# Shaping a minibinder against a Myroides DUF4468 protein

A phenylalanine near the C-terminus of the target offers its aromatic ring at a site built from a strand and neighboring helices. The target is a DUF4468 domain-containing protein from Myroides, possibly just one domain of it, and the binder is a three-helix minibinder of 66 residues. All structures and outcomes here are predictions from modelled complexes, not measurements.

Target sequence: MKKKNLRWTRWILGTIIVLCSFVSYGQRIQQDIFDDLVYKADHYKAKLKKNIFDDLTFTDSNNNSLTFNKAYLEKKMGPNYNEVDVKSMFFQDLVMDYMQISGYEANYTIDILGKLTITDNQGKKLTAKEDIFGALQIKSETKKNNWNITTTLSGDLEYKGANQSATLTKNTAGNRVYIDSNKTKIELPIGVWESLVKKHKTEYHAFASIIEQFLVQIM

Starting binder: MNILDFFEEFRRRGGNPPFEITEIYLEYLEKNIDKLTPKEKEEFYKFKEEFNEAKRRRERRFFRRL

The two are predicted to dock like this:
């Protein structure tokens, strides 16, 4: 009787501890002992896992899986991409983007030559590299969207997609004029353009950023 | 340069405004505040507050583009 009561007491305490642990899993994002991030919500779970090469892999309960190599992560997010605050923001964005879809697979890599490649299981293939003249060449080979960004002889930037286009031209005042096929027309003071180029490192990436803010996701 | 046209483009976008370029544009205007008319200054400060509130809403949603 006394030993049986002590065993029941320990069993009840163990049950309470386990139940309290399950309540603590109600938080949105938690870090485990392996530096992996876990997101838990009703009927949805996601994980961002690091491997021995410091690559990151996002997986979730909707069978989505995205992989990002170290070189890609460093270029997109800087050398501190694996710090918990930075990584958590990246993970949260992935959760928000993919919790409503299923069965999506993608791979984001930068190789030792600096060539960016993005592929997925829906036929997307995007590559970016500099040509022998130092000009950035971005090519998309997707089932849904083929596009490119080029420069004209006058130094204007042109984007062409399947059903979409945009230009960034220099006017006589030295400002930049963005025009797109969705009838957006924005004049940027040269100081704004120069700040955008400095942030994105190249005119091509700055122009791609404008396109993604006003027209369509391309990268 | 017509700064009011830019502010209207931000407003027209509703739930998906161009946060990055707008932030850079506002930083540029603040550095050049002495070149704005009194009316433009008033509209700049109104819009800056509107932008900061929109940015706080986005940060609470943890939304990012890939």
């Amino acid at each position: 009787m006394k030993k049986k009561n002590l065993r029941w007491t320990r069993w009840i305490l163990g049950t309470i501890i386990v139940l309290c642990s399950f309540v603590s899993y109600g938080q949105r994002i938690q870090q485990d002992i392996f530096d992996d991030l876990v997101y838990k919500a009703d009927h949805y779970k996601a994980k961002l896992k690091k491997n021995i090469f410091d690559d990151l892999t996002f997986t979730d309960s909707n069978n989505n899986s995205l992989t990002f190599n170290k070189a890609y992560l460093e270029k997109k997010m800087g050398p501190n991409y694996n710090e918990v605050d930075v990584k958590s923001m990246f993970f949260q964005d992935l959760v928000m983007d993919y919790m409503q879809i299923s069965g999506y697979e993608a791979n984001y890599t930068i190789d030792i030559l600096g060539k960016l490649t993005i592929t997925d299981n829906q036929g997307k293939k995007l590559t970016a590299k500099e040509d022998i003249f130092g000009a950035l060449q971005i090519k998309s080979e997707t089932k849904k969207n083929n596009w490119n960004i080029t420069t004209t002889l006058s130094g204007d930037l042109e984007y062409k997609g399947a059903n979409q286009s945009a230009t960034l031209t220099k006017n006589t005042a030295g400002n930049r004029v963005y025009i797109d096929s969705n009838k957006t027309k924005i004049e940027l003071p040269i100081g704004v353009w120069e700040s955008l180029v400095k942030k994105h490192k190249t005119e091509y990436h700055a122009f791609a950023s404008i396109i993604e803010q006003f027209l369509v996701q391309i990268m | 340069m017509n700064i009011l046209d830019f502010f209207e483009e931000f407003r027209r976008r509703g739930g998906n405004p161009p946060f990055e370029i707008t932030e850079i544009y506002l930083e540029y205007l603040e550095k050049n505040i002495d070149k704005l008319t009194p009316k433009e200054k008033e509209e700049f400060y109104k819009f800056k507050e509107e932008f900061n509130e929109a940015k706080r809403r986005r940060e609470r949603r943890f939304f990012r583009r890939l």

That phenylalanine is target F214. At the start, binder helix 1 brings F6, E9 and R13 to the surface formed by target T184, I186 and F214, and a loop sets P18 against target Q213 and F214. On helix 2, E20 meets a polar cluster, while I21, I24, Y25 and Y28 cover a largely nonpolar patch around target L188 and V192.

## Helix 2 and the binder's tail

The first variant, I21E in the middle of the interface along with tail changes, is written I21->E + F62->P + R65->P + L66->V. It scores far below the starting design. Binder I21 normally nestles among target L188, I210, Q213 and F214, whereas the three tail residues hardly reach the target. The variant cannot be placed reliably, so any explanation is an inference: burying a carboxylate among nonpolar groups is costly, and prolines may also break the end of helix 3.

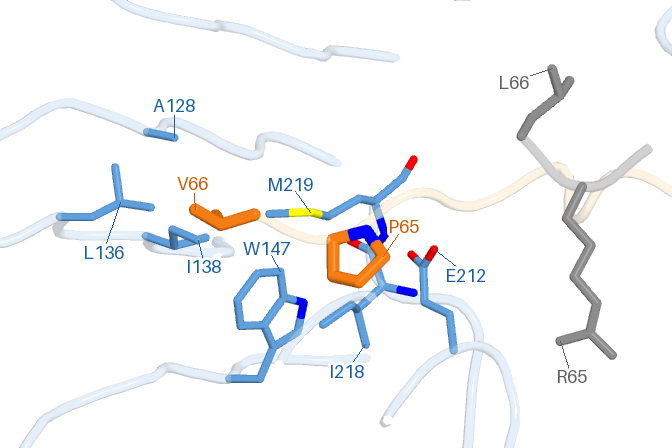
Binder L66->V and R65->P, overlaid on the earlier pose near target W147, I218 and M219, with old side chains gray, new ones orange and target residues blue. These views use one predicted model apiece and draw its polar contacts as dashes; some don't hold up in repeat predictions, and the text doesn't count them.

With R13->E + I24->M + R65->M + L66->Y, the modelled interface deteriorates sharply. In the starting design, binder R13 hydrogen-bonds to target T184 and the backbone of F214, and I24 rests on target V192 and L196. No dependable arrangement emerges for the variant. Glutamate cannot replace arginine as a hydrogen-bond donor, which may matter, but the swaps cannot be judged separately.

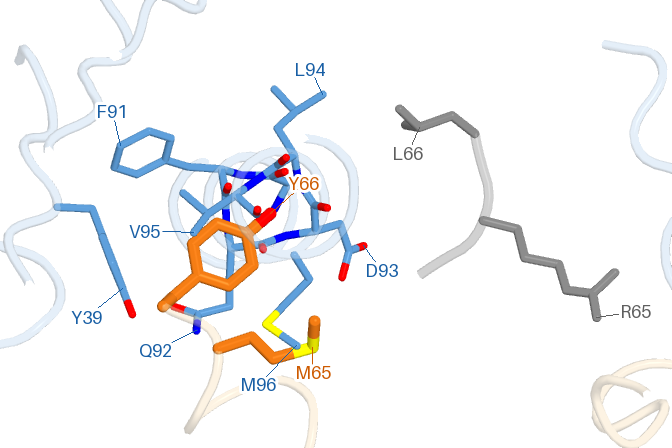
Binder L66->Y and R65->M, overlaid on the earlier pose near target F90, D93 and M96.

## The target's strand and nonpolar patch

Next comes N2->M + F10->I + E49->K, which scores above the starting design. Binder N2 has no lasting partner, but M2 lies against target E187 and P189. Likewise, I10 reaches target F214 where F10 makes no steady contact. Position 49 stays out of the interface. Elsewhere, binder I21 gains target L196 as E20 loses it, and E9 leaves target F214. The added nonpolar contact is a plausible reason for the gain, and all three swaps enter the best design so far.

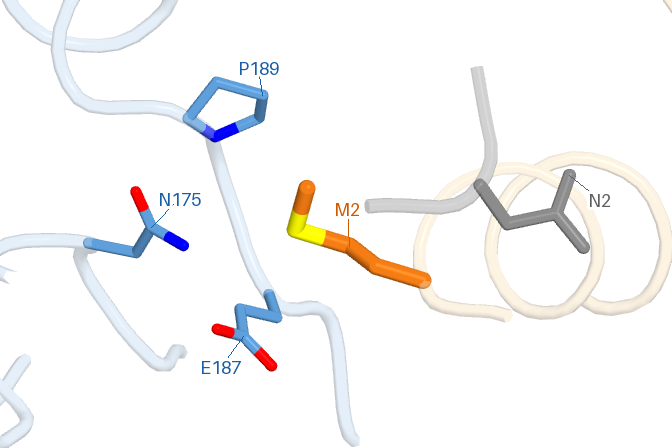
Binder N2->M beside target N175, E187 and P189.

The combination R13->N + I21->V + R61->H + F62->N is computed to be unfavorable. The short N13 loses both of arginine's hydrogen bonds and only grazes target F214. V21, one carbon smaller than isoleucine, keeps target Q213 and F214 but gives up L188 and L196, and the binder shifts. Positions 61 and 62 have no steady partners before or after, so lost reach at 13 and 21 is the likelier cause.

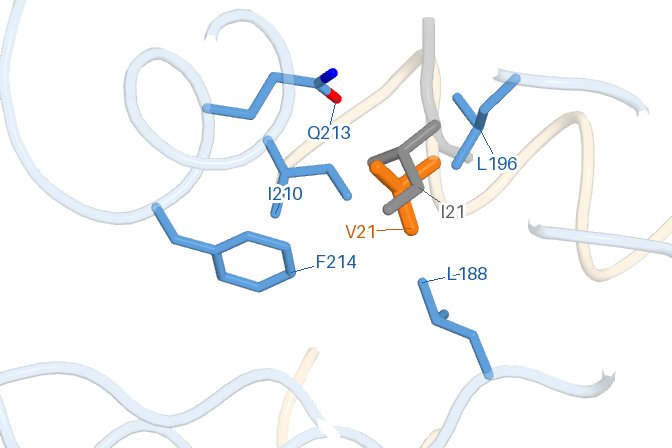
Binder I21->V among target L188, L196, I210, Q213 and F214.

With E8->K + I21->L, the modelled interface improves. Position 8 makes no lasting contact in either form. L21 keeps target L188 and F214 and its own backbone hydrogen bond to Q213, although it leaves L196. The binder settles differently, so that E9 now bonds to the backbone of target K185 and R13 to that of Q100. Leucine branches farther from the backbone than isoleucine and generally suits helices better, which may help. Both swaps are carried forward.

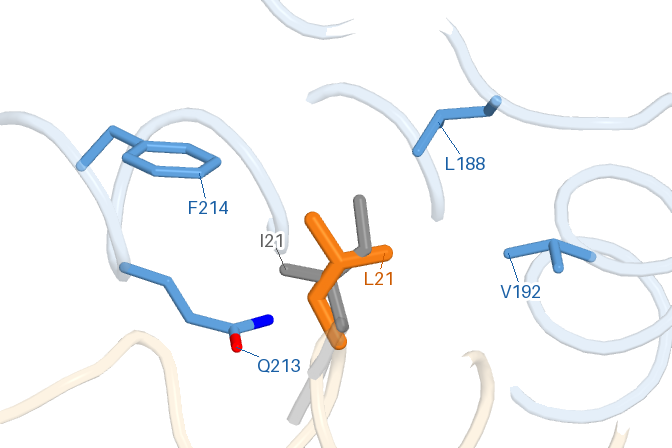
Binder I21->L near target L188, V192, Q213 and F214, with the old binder overlaid on the new pose.

The pair F6->L + E9->I scores far below the best design so far. Both original residues lean on target I186, and E9 also touches T184 and bonds to the K185 backbone. The variant has no trustworthy placement. Shrinking the ring while removing a hydrogen-bonding side chain probably undermines the fit of helix 1 along the strand.

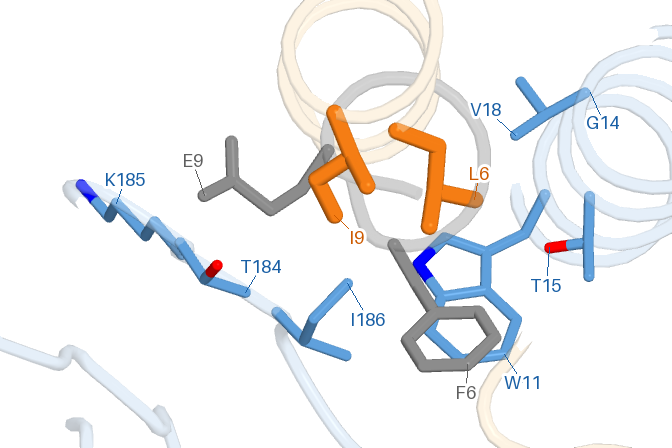
Binder E9->I and F6->L, with target residues including T184, K185 and I186.

The variant M2->I + I10->Q + P18->G + Y45->F is computed to be strongly unfavorable. I2 retains target E187 but loses P189, Q10 puts a polar amide against target F214, and G18 only brushes the surface that proline covers. Position 45 stays clear of the target. Binder E9 loses its bond to target K185, and R13 exchanges its bonds to T184 and Q100 for one to the Q213 backbone. Several modest losses may be adding up.

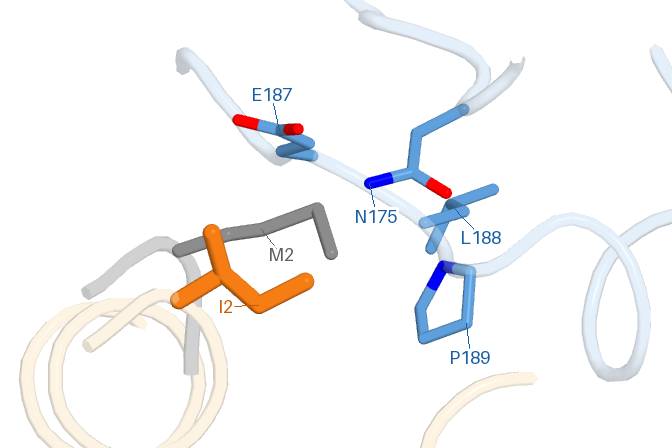
Binder M2->I beside target N175, E187, L188 and P189.

## The polar cluster

Under E9->Q + E20->I + F63->A, the modelled interface deteriorates greatly. Binder E20 forms a salt bridge with target K199 and hydrogen bonds with H200, S209 and Q213. An isoleucine side chain can do none of this, and I20 merely skims the area. Q9 keeps only target I186, and A63 loses the contacts that F63 now makes with target M77, M89 and F90. The binder moves, and R13 loses target T184. Removing the carboxylate at 20 is a likely contributor, though it is not tested alone.

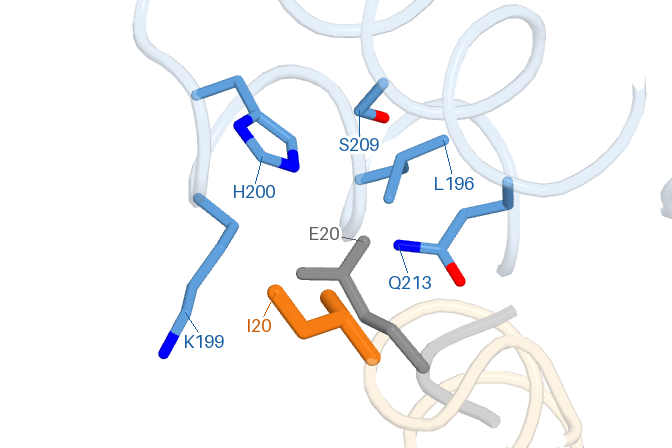
Binder E20->I facing target L196, K199, H200, S209 and Q213.

The set R13->Y + N16->T + E20->W + F63->I scores far below the best design so far. Every replaced residue has target partners, including N16 in the loop, which hydrogen-bonds with target M96, D97 and Q100. The model finds no convincing complex, so the new contacts are unknown. A bulky, uncharged indole seems a poor substitute for glutamate among hydrogen-bond donors, but any of these swaps could contribute.

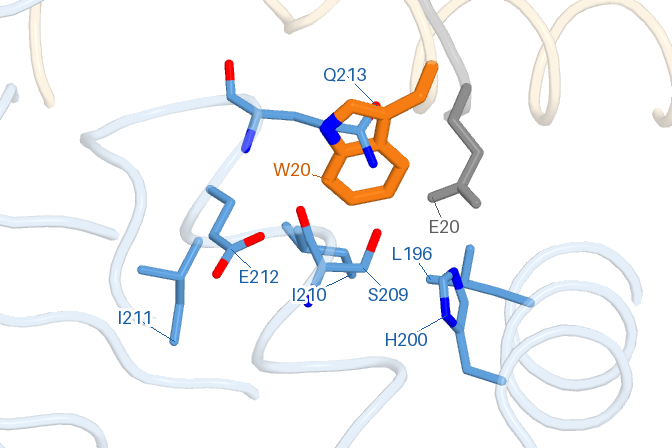
Binder E20->W, overlaid on the earlier pose near target L196, H200, S209 and Q213.

## The binder's loop and the helices around it

The swaps N16->D + P18->G + R60->E are computed to be very unfavorable. D16 loses asparagine's hydrogen bonds and brings a negative charge close to target D97, where repulsion is expected. G18 bonds through its backbone to target Q213 but no longer covers F214, and position 60 has no steady partner. As the binder shifts, E20 loses a bond to target Q213 and R61 loses its salt bridge to target D93.

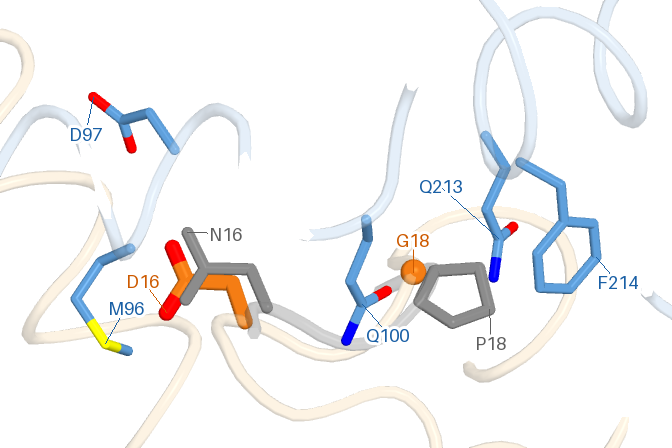
Binder N16->D and P18->G, with target M96, D97, Q100, Q213 and F214.

Next, M2->D + K8->R + L21->I + K49->E scores below the best design so far. D2 abandons target E187 and P189, while positions 8 and 49 remain outside the interface. I21 touches target I210 and Q213 as well as L188 and F214, yet binder E9, R13 and N16 each lose a hydrogen bond to the target's backbone. More contact at one position need not mean a better interface overall.

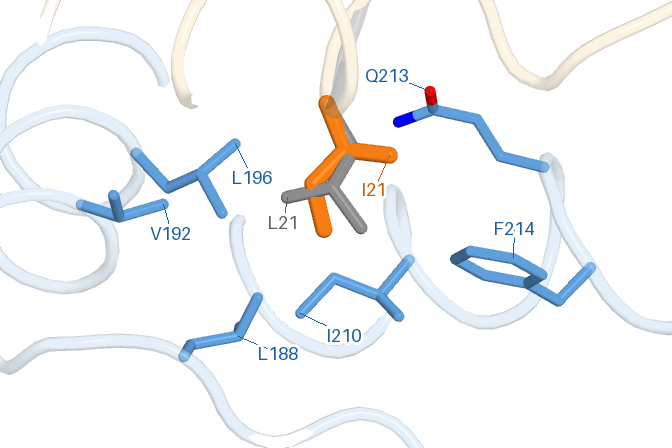
Binder L21->I among target L188, I210, Q213 and F214.

With R13->Q + R61->E, the modelled interface deteriorates. Q13 still bonds to target T184 and lies on F214, but lacks arginine's bonds to the backbones of Q100 and F214. Reversing the charge at 61 removes salt bridges to target D93 and D97. The binder also shifts, drawing N16 off target M96. Either swap, or both, could account for the decline.

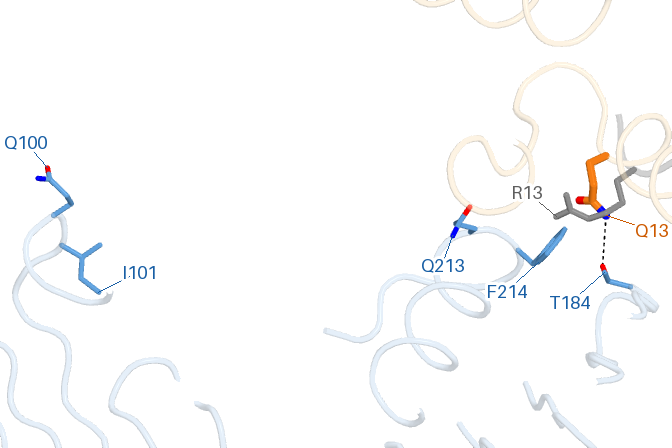
Binder R13->Q near target Q100, T184, Q213 and F214.

The variant P18->I + F62->Y + F63->M scores far below the best design so far. I18 meets target Q213 and F214 just as proline does, so its contacts do not explain the result. In the tail, Y62 and M63 lose the patch formed by target M77, M89 and F90, and the binder repositions. That loss may matter, as may a change in the shape of the loop.

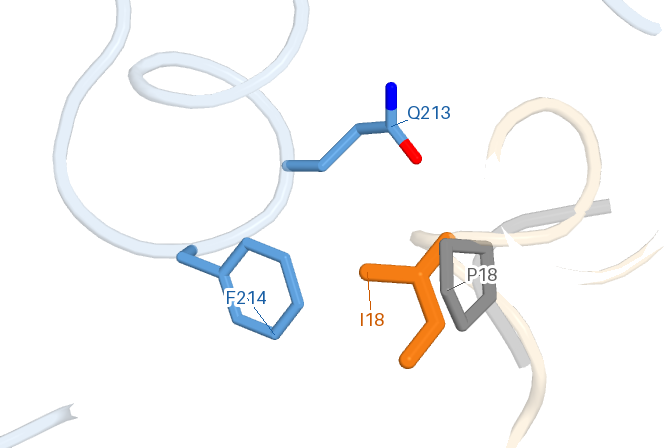
Binder P18->I against target Q213 and F214, with the old binder overlaid on the new pose.

Taken together, M2->D + D5->E + G15->F + I24->A are computed to be highly unfavorable. D2 again loses methionine's contacts, and the small A24 keeps target L196 but not V192. Position 5 has no lasting partner. F15 settles on target M96, and the shifted binder's tail gains contacts with target D93 and M96. These additions apparently cannot offset thinner nonpolar packing and the loss of hydrogen bonds from E9 and R13.

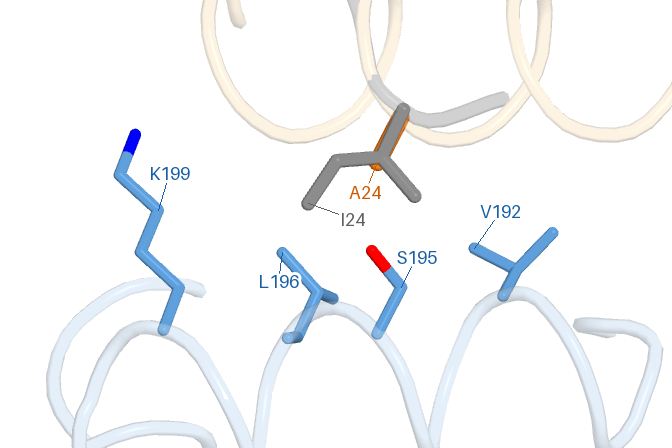
Binder I24->A beside target V192, S195, L196 and K199.

The combination R13->Q + G15->L + P17->R + P18->G scores above the best design so far. Q13 again keeps target T184 and the contact with F214 while losing the bond to the F214 backbone. This time R17 supplies that bond and also rests against F214, from a position where proline has no steady contact. L15 has no lasting partner, and G18 only grazes the target. In the shifted complex, binder L21 gains target I186, while E9 loses its bond to K185 and N16 its packing against M96.

R13->Q and P18->G both appear earlier in unfavorable variants, so context matters. Plausibly R17 takes over part of the job of R13, and a flexible glycine lets it reach. All four swaps are carried forward.

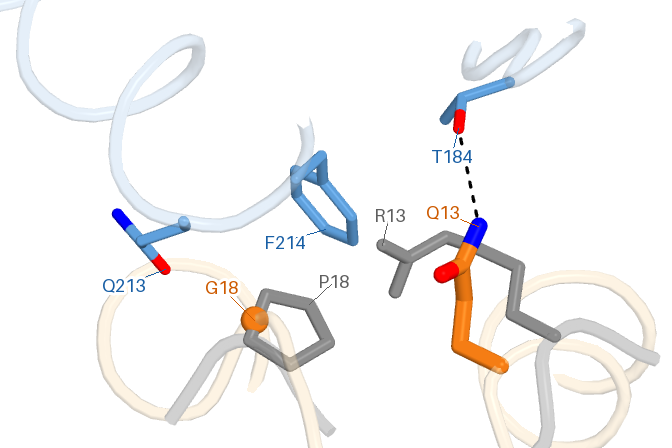
Binder R13->Q and P18->G near target T184, Q213 and F214, with the old binder overlaid on the new pose.

With G18->E + L21->V + I24->L + F62->R, the modelled interface deteriorates. E18 touches target Q213, V21 leaves target I186 and L188 for L196 and I210, and L24 trades target V192 for S195. Position 62 has no steady partner either way. Binder T22 gains a bond to target Q213, but E20 loses bonds to S209 and Q213, and R17 no longer lies against F214. The new contacts seem to come at the expense of more useful ones.

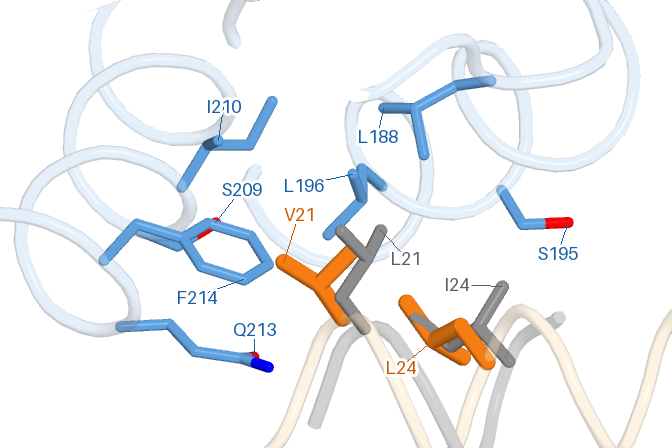
Binder L21->V and I24->L, with target L188, S195, L196, I210, Q213 and F214.

## The whole interface

The best design overall carries N2->M + E8->K + F10->I + R13->Q + G15->L + P17->R + P18->G + I21->L + E49->K. It scores far above the starting design, and its interface is predicted with confidence.

Final binder: MMILDFFKEIRRQGLNRGFELTEIYLEYLEKNIDKLTPKEKEEFYKFKKEFNEAKRRRERRFFRRL

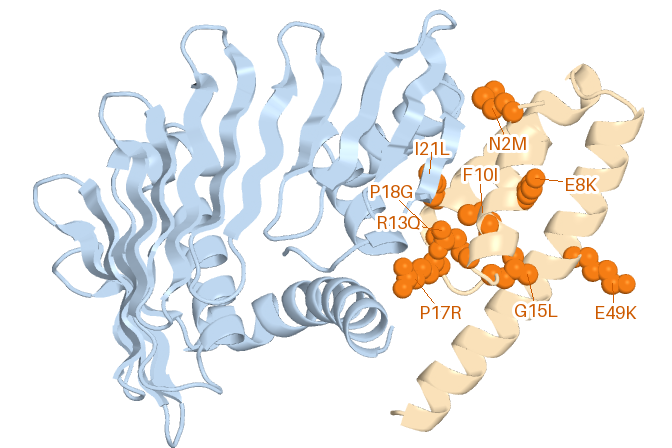
The final complex, with the target pale blue, the binder pale orange and side chains that differ from the start as orange spheres.

The predictions favor nonpolar cover running from the target's strand to F214. Binder M2 reaches target E187 and P189, F6 lies on I186, I10 meets F214, and L21 spans I186, L188 and F214. Binder I24, Y25 and Y28 continue that cover around target V192. Because swaps always come in groups, each preference at a single position remains an inference.

They also favor well-placed polar groups: glutamate at binder position 20 for target K199, H200, S209 and Q213, a side chain at 13 long enough to bond to target T184, and an arginine that reaches the F214 backbone, from position 17 in the best design. They argue against acidic residues at binder positions 2, 16 and 21, hydrophobic replacements for E9 or E20, and smaller side chains at 6, 21 and 24.